# Fitting a minibinder to an acidic loop and its neighboring helices

The site on this target, a transporter from Gammaproteobacteria, mixes charged side chains with nonpolar ones along a loop and the helices around it. A binder has to cover nonpolar surface while compensating any polar groups that it takes away from water.

Target sequence, which may be one domain of the protein: MAHLKTLIGTLFLTMALFSTSFVHAKDEKVSKHEGIDITVNINNAGIEELETLLVGIGSSKAKAIVDYRNTNGKFVSIDDLSNVKGIGDRLLEKNRNRIEL

Starting design, a helical minibinder of 93 residues: SLRLHRRKGIRNYLLSIAEEPGVPASFFAPFSPALDDLDRVLEKGEAATPAEADAALERLDAALERAEKQEGLPPEVRQDYRIVRFNIRKERQ

Backbone model:
């Protein structure tokens, strides 16, 4: 009886590990951030939210983001954020996983 | 409930930071007691009162404010504390 439960558990674990090679990264991301907001919508967020949620983005750069979208229209690509003064490719890449449109 | 789910999210996110290799325990000491208090409230599940939950969140936010001001705190860890504080204020609304 005990070895049968162990065999069944090992089989399920093996299949779960194989199946979750692709889903595990997604599930792990969801598990780590389940119930918590880590992203900011750069088309809707105000200066305080942008400053709070984005790394390396202080009040000056957060204001620049808001000013840019008010002048040039909504961002249609995350890459468009690098058009904002003071936000280069390196800072954009640091924040890519924190940005929504 | 959605509130319980989000409060667990706050607790779990901070625990995940504490489990990262190479991060000194001193970065977590300022809020560890407040995190323990939140965990005790979460153990009650739906039996916890709104006032209990709010008080635990308020204490945790204050402790995180002190923690994020530590010298030598890596920018990534400081950002994580700010994300948690944002979620605490949102949950308390």
């Amino acid at each position: 009886m005990a070895h049968l439960k162990t065999l069944i558990g090992t089989l399920f674990l093996t299949m779960a590990l194989f199946s979750t090679s692709f889903v595990h990264a997604k599930d792990e991301k969801v598990s780590k951030h389940e119930g918590i907001d880590i992203t900011v919508n750069i088309n809707n967020a105000g200066i305080e939210e942008l400053e709070t949620l984005l790394v390396g983005i202080g009040s000056s750069k957060a204001k620049a983001i808001v000013d840019y979208r008010n002048t040039n229209g909504k961002f249609v690509s995350i890459d468009d954020l690098s058009n904002v003064k003071g936000i280069g490719d390196r800072l954009l890449e640091k924040n890519r996983n924190r940005i929504e449109l | 409930s959605l509130r319980l789910h989000r409060r667990k999210g706050i607790r779990n996110y901070l625990l995940s930071i504490a489990e990262e290799p190479g991060v000194p325990a001193s970065f977590f000491a300022p809020f560890s007691p407040a995190l323990d208090d939140l965990d005790r409230v979460l153990e009650k599940g739906e039996a916890a009162t709104p006032a209990e939950a709010d008080a635990a969140l308020e204490r945790l936010d204050a402790a995180l404010e002190r923690a994020e001001k530590q010298e030598g705190l890596p920018p990534e860890v400081r950002q994580d504390y700010r994300i948690v504080r944002f979620n605490i204020r949102k949950e308390r609304q």

All structures here, and the effects of all mutations, are computed rather than measured. Each variant is compared with the template, meaning the best design so far.

## Helix 1 and the target loop

Put plainly, does N12R help or harm predicted binding?

Neither, really. Asn12, on binder helix 1, has no steady partner. In a shifted pose, arginine lies against target Lys32 and hydrogen-bonds to the backbone of Glu34, but these contacts bring no clear benefit. The template is unchanged.

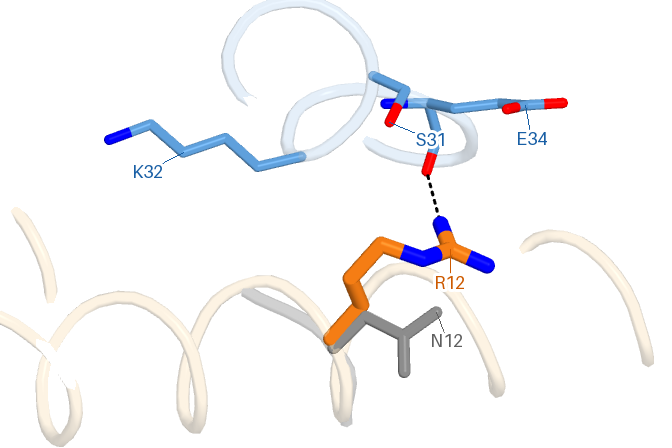
N12R is shown near target Ser31, Lys32 and Glu34, with the old side chain gray, the new one orange and target residues blue. Only one of the repeated predictions is pictured each time, with dashes for its possible hydrogen bonds; the text follows the consensus of the predictions, so the two can differ.

Will G9A let the modelled binder engage the target more strongly?

No, less strongly, according to the prediction. Gly9 on helix 1 only grazes target Glu34, Gly35 and Ile36. Alanine rests against Gly35 and Ile36, and binder Tyr13 reaches target Lys32, but binder His5 loses its packing with Gly35. The added methyl group may disturb a close fit to the loop, and glycine stays.

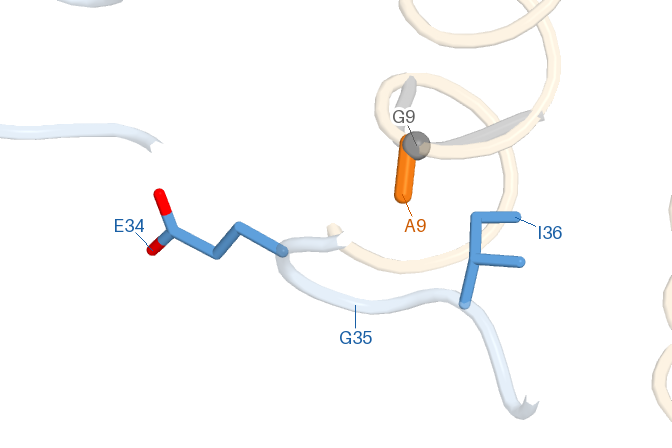
G9A is shown beside target Glu34, Gly35 and Ile36.

## Nonpolar positions on helices 5 and 2

How would V84W change the predicted interaction with the target?

It would weaken it greatly in the model. Val84 on binder helix 5 just brushes target Ile36, and with tryptophan no reliable binding pose emerges. The indole ring may be too large for this spot, although there are no new contacts to confirm that. Valine is retained.

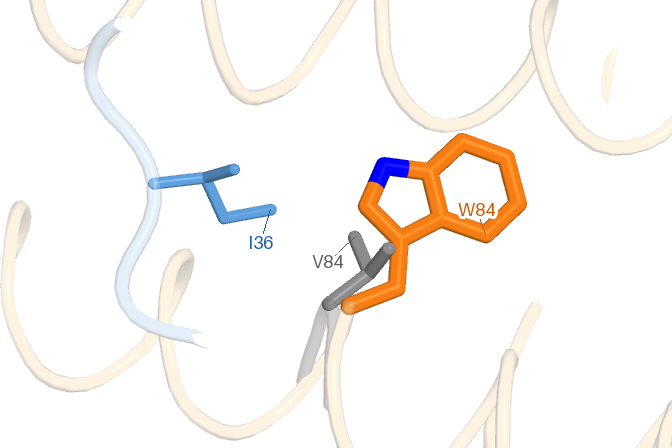
V84W is laid onto the earlier pose beside target Ile36.

Does the F86I variant lose predicted affinity for the target?

No, it gains predicted affinity and becomes the template. Both phenylalanine and isoleucine at this helix 5 position sit against target Glu49, Thr52 and Leu53. The pose shifts, and binder Tyr13 picks up target Lys32. Since position 86 keeps its partners, the likely advantage is shape: a compact, branched side chain may fit the target helix better than a flat ring.

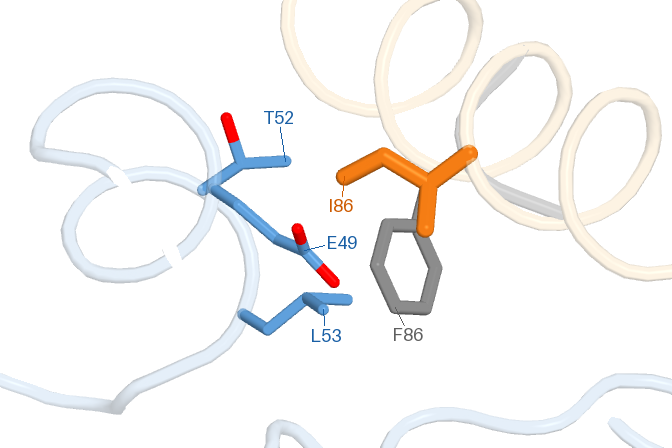
F86I is shown with target Glu49, Thr52 and Leu53.

Does I86R help or harm the modelled binding?

It is predicted to harm it. Arginine keeps contact with target Leu53, forms a salt bridge with Glu49 and hydrogen-bonds to the backbone of Thr39, but gives up isoleucine's packing against Thr52. The polar bonds apparently do not repay the loss of a snug nonpolar fit, so Ile86 stays.

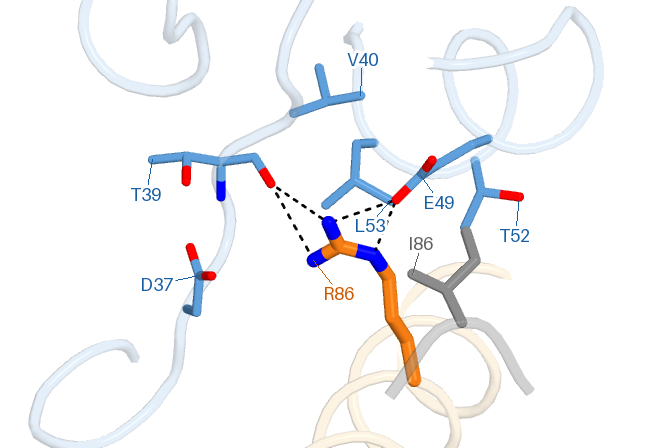
I86R is shown among target residues including Thr39, Glu49, Thr52 and Leu53.

Is I86S expected to let the binder engage the target more strongly?

No, it is expected to engage far less strongly. Serine scarcely reaches target Thr52 and Leu53 and no longer meets Glu49. Binder Gln79 gains a hydrogen bond to the backbone of target Leu54 and contact with Val55, without rescuing the variant. This suggests that position 86 needs nonpolar bulk, and the template keeps isoleucine.

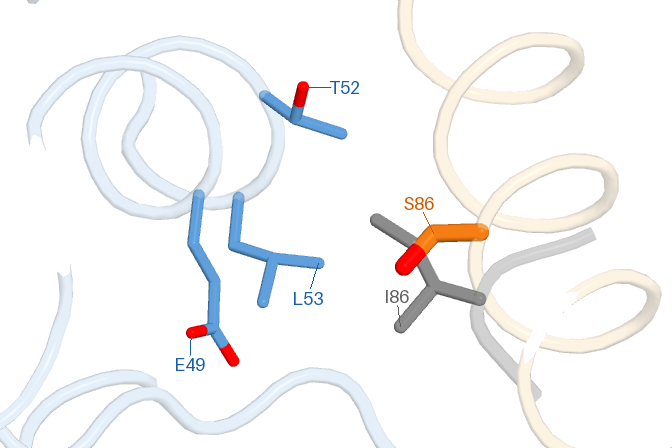
I86S is shown facing target Glu49, Thr52 and Leu53.

How would F28T change the computed interaction?

It likely wouldn't change it in the model. The pose moves, but neither phenylalanine nor threonine at this helix 2 position holds a steady contact with the target, which may explain the tolerance. The mutation is not carried forward.

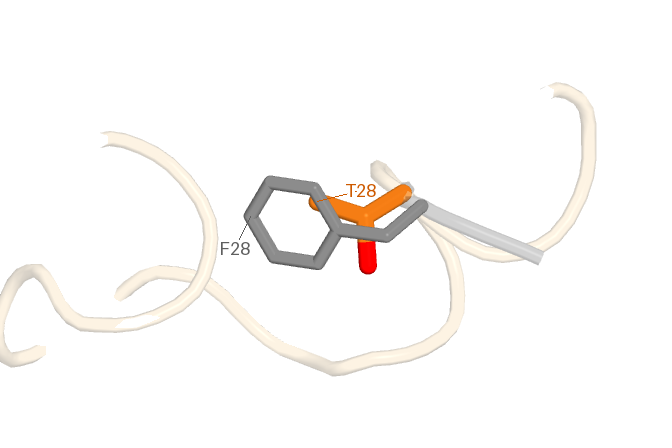
F28T is shown with no target residue close enough to draw.

Does the I83Q variant lose affinity in the prediction?

Yes, a great deal of predicted affinity is lost. Ile83 on helix 5 lies against target Leu53, whereas the glutamine variant cannot be placed with confidence. A polar amide probably suits this nonpolar contact poorly, though an effect on the binder's own fold is also possible. Ile83 remains.

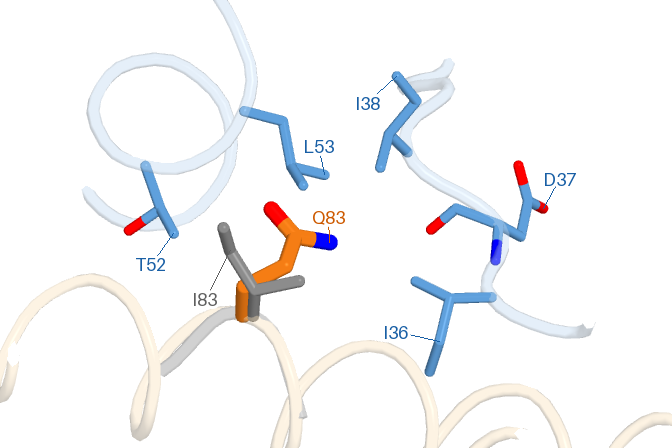
I83Q is laid onto the earlier pose near target Ile36, Asp37, Ile38, Thr52 and Leu53.

## The loop from Glu34 to Asp37

With Ile86 in the template, does G9A help or harm predicted binding?

It harms predicted binding here too. Alanine again turns glycine's light touch into packing against target Gly35 and Ile36, and binder His5 again loses its packing with Gly35. The same trade in both backgrounds supports the idea that the loop leaves little room here. Gly9 is kept.

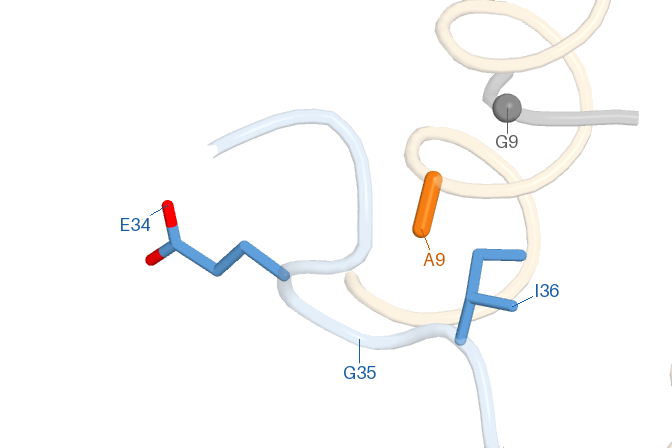
G9A is shown next to target Glu34, Gly35 and Ile36.

Will K90Q let the binder hold the target more strongly in the model?

No, the modelled hold is weaker. Lys90 on helix 5 forms a salt bridge with target Asp37, which neutral glutamine only skims. Losing the positive charge beside this acidic residue is the likely cost, and the mutation is dropped.

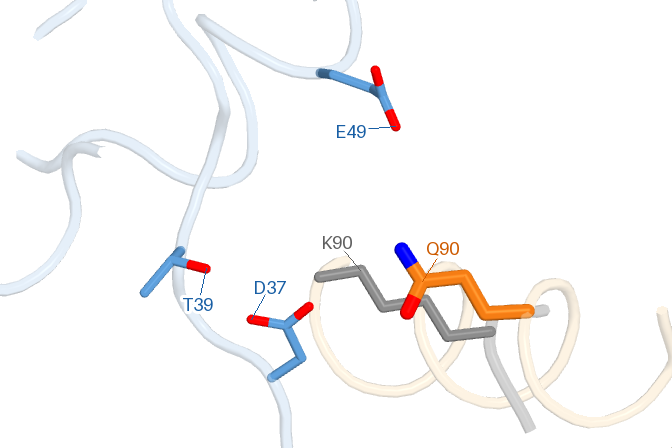
K90Q is shown with target Asp37, Thr39 and Glu49.

How would N87E alter the predicted interaction?

It is predicted to weaken it sharply. Asn87 on helix 5 nestles against target Ile36 and Asp37 and hydrogen-bonds to the Asp37 backbone. Glutamate keeps only the Ile36 contact. Binder Lys90 also loses its salt bridge, and binder His5 its contact with target Glu34. Repulsion from Asp37 plausibly unsettles the fit along the loop, so Asn87 stays.

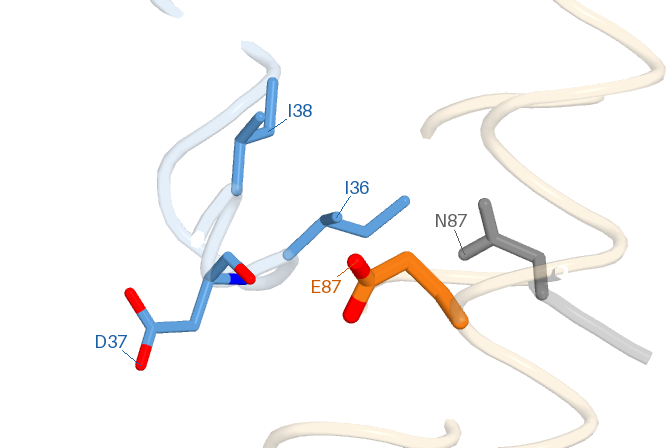
N87E is shown beside target Ile36, Asp37 and Ile38.

## Serines on helices 1 and 3

Does the S16Q variant lose computed affinity?

No, computed affinity is about the same. Ser16 on helix 1 leans on target Lys32, and glutamine does likewise in a shifted pose. The longer side chain finds no new partner, and the template stands.

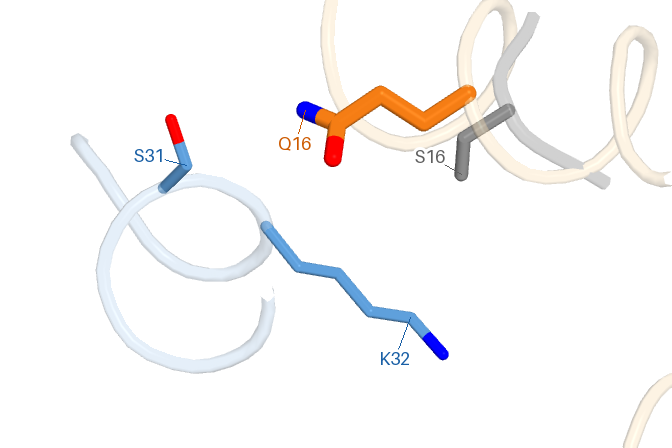
S16Q is shown near target Ser31 and Lys32.

In plain terms, is S32V predicted to help or harm binding?

Neither, as far as the prediction goes. Binder Ser32, on helix 3, makes only glancing contact with target Met1 and Leu4, and valine makes none that lasts. Little seems to depend on that touch, and serine is left in place.

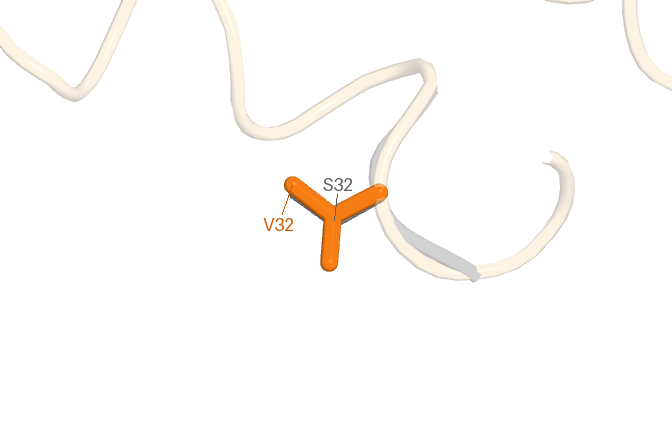
S32V is shown with no target residue near enough to draw.

## Polar positions on helix 5

Will N87M give stronger predicted engagement with the target?

No, predicted engagement is weaker. Methionine still meets target Ile36, but its side chain cannot make asparagine's hydrogen bond to the Asp37 backbone, and binder Lys90 again loses its salt bridge. Because a neutral replacement also suffers, though less than glutamate, the hydrogen bond probably matters in its own right. Asparagine is retained.

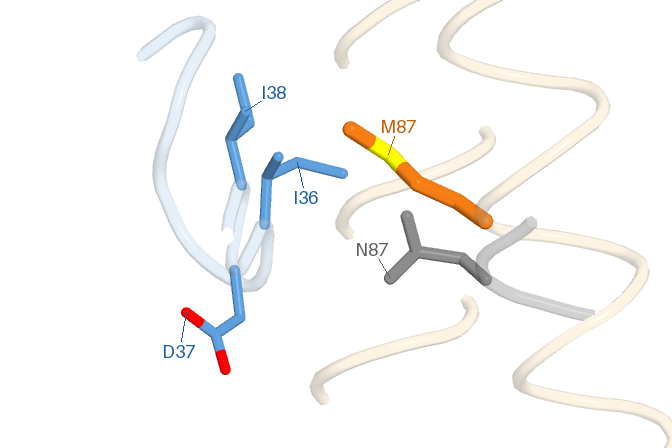
N87M is shown with target Ile36, Asp37 and Ile38.

How would K90N change the modelled interaction?

It would be expected to weaken it. Asparagine is short and uncharged, and lysine's salt bridge to target Asp37 gives way to no steady contact. As with glutamine, a neutral amide seems a poor substitute for a positive charge, and the variant is set aside.

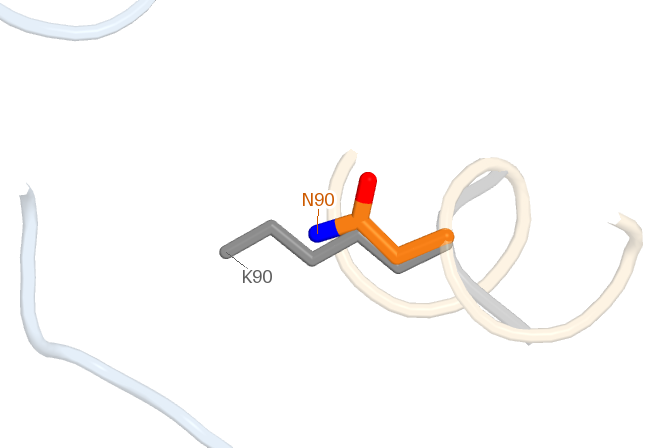
K90N is shown with no target residue within drawing distance.

## Positions facing the target from Val30 to Glu49

Does the S16W variant lose predicted affinity?

No, predicted affinity is roughly preserved. Tryptophan rests on target Lys32, as serine and glutamine do. Tolerance of such different sizes suggests that binder position 16 has open space beside it in this template. Serine stays.

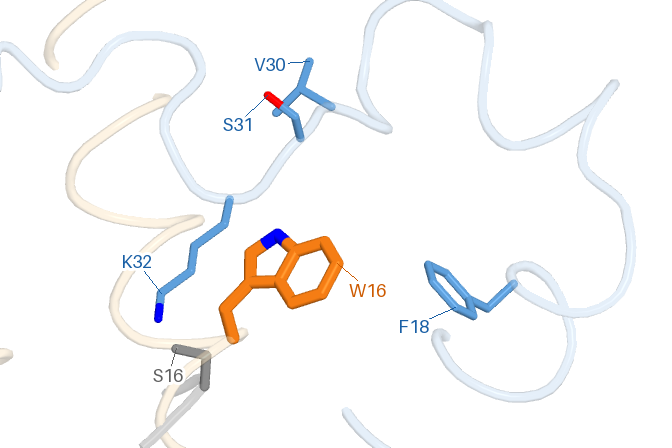
S16W is shown near target Phe18, Val30, Ser31 and Lys32.

Does Y13G help or harm binding in the model?

It helps predicted binding, and the variant becomes the template. Tyr13 on helix 1 lies against target Lys32, His33 and Ile36, while glycine merely brushes Val30 and His33. The pose shifts, however: binder Ser16 now packs against target His33 and hydrogen-bonds to it, and binder Asp80 meets target Lys29. The ring may have been holding the partners out of a better arrangement.

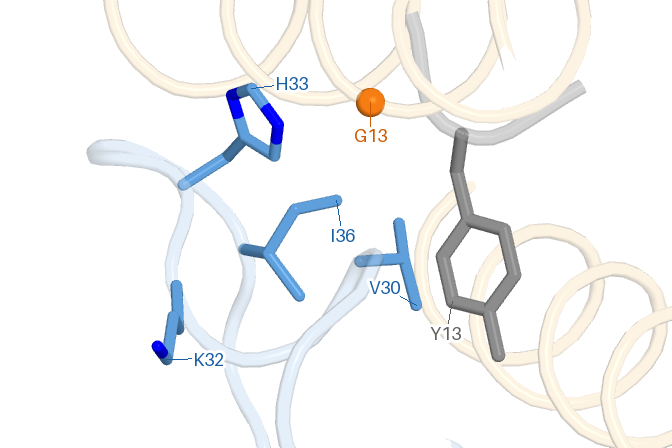
Y13G is shown with target Val30, Lys32, His33 and Ile36.

Will K90R let the modelled binder engage the target more strongly?

Yes, more strongly in the prediction, and the mutation is kept. In this template, Lys90 forms salt bridges with target Asp37 and Glu49 and a hydrogen bond to the Thr39 backbone. Arginine keeps these partners, while packing is lost between binder Asp80 and target Lys29 and between binder Asn87 and target Asp37. The contacts alone do not explain the gain, but arginine's broad guanidinium group may span the acidic site with better geometry.

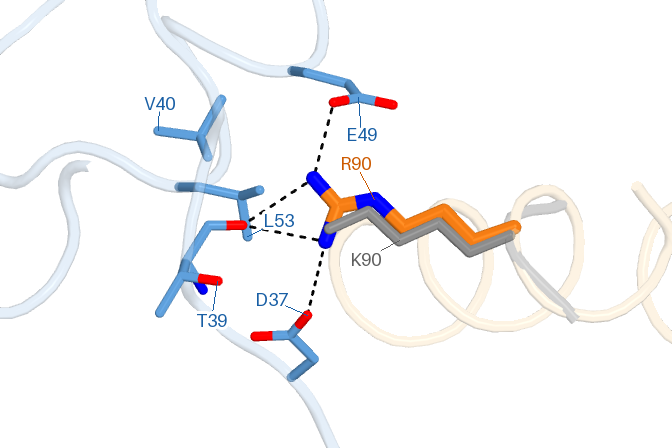
K90R is shown among target Asp37, Thr39, Val40, Glu49 and Leu53.

## The whole interface

The best design overall is Y13G/F86I/K90R. It is predicted to bind far better than the starting design, and its interface is modelled with confidence.

Final sequence: SLRLHRRKGIRNGLLSIAEEPGVPASFFAPFSPALDDLDRVLEKGEAATPAEADAALERLDAALERAEKQEGLPPEVRQDYRIVRINIRRERQ

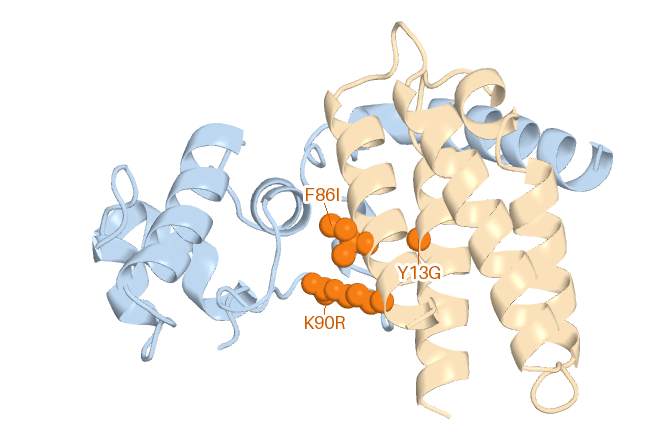
The final complex is shown with the target pale blue, the binder pale orange and the side chains that differ from the start as orange spheres.

The predictions favor a binder whose helix 5 combines nonpolar packing with well-placed polar groups. Binder Ile83 and Ile86 cover target Leu53, while Ile83 and Val84 meet target Val30. Branched aliphatic side chains suit these positions. The choices to avoid are glutamine at 83, tryptophan at 84 and serine or arginine at 86, where phenylalanine also trails isoleucine.

Further along that helix, the predictions favor asparagine at 87, bonded to the backbone of target Asp37, over methionine and especially glutamate. Position 90 does best with a long, positively charged side chain, preferably arginine, between target Asp37 and Glu49, and neutral amides fall short there. Binder Arg89 also pairs with target Glu48, and binder Gln79 and Asp80 bond to the target backbone, though no variant tests their contributions.

On helix 1, the predictions favor leaving room for the target loop. Glycine is preferred to alanine at 9 and to tyrosine at 13, with binder His5 bonding to the backbone of target Gly35 and binder Ser16 to target His33. Binder positions 12, 16, 28 and 32 tolerate the mutations tried in earlier templates, but that freedom may not carry over: Ser16 now has a hydrogen bond, and Phe28 now lies against target Ile8 and Phe12.

Overall, the predictions favor compact nonpolar side chains at 83, 84 and 86, a backbone-bonding amide at 87, a positive charge at 90 and minimal bulk at 9 and 13.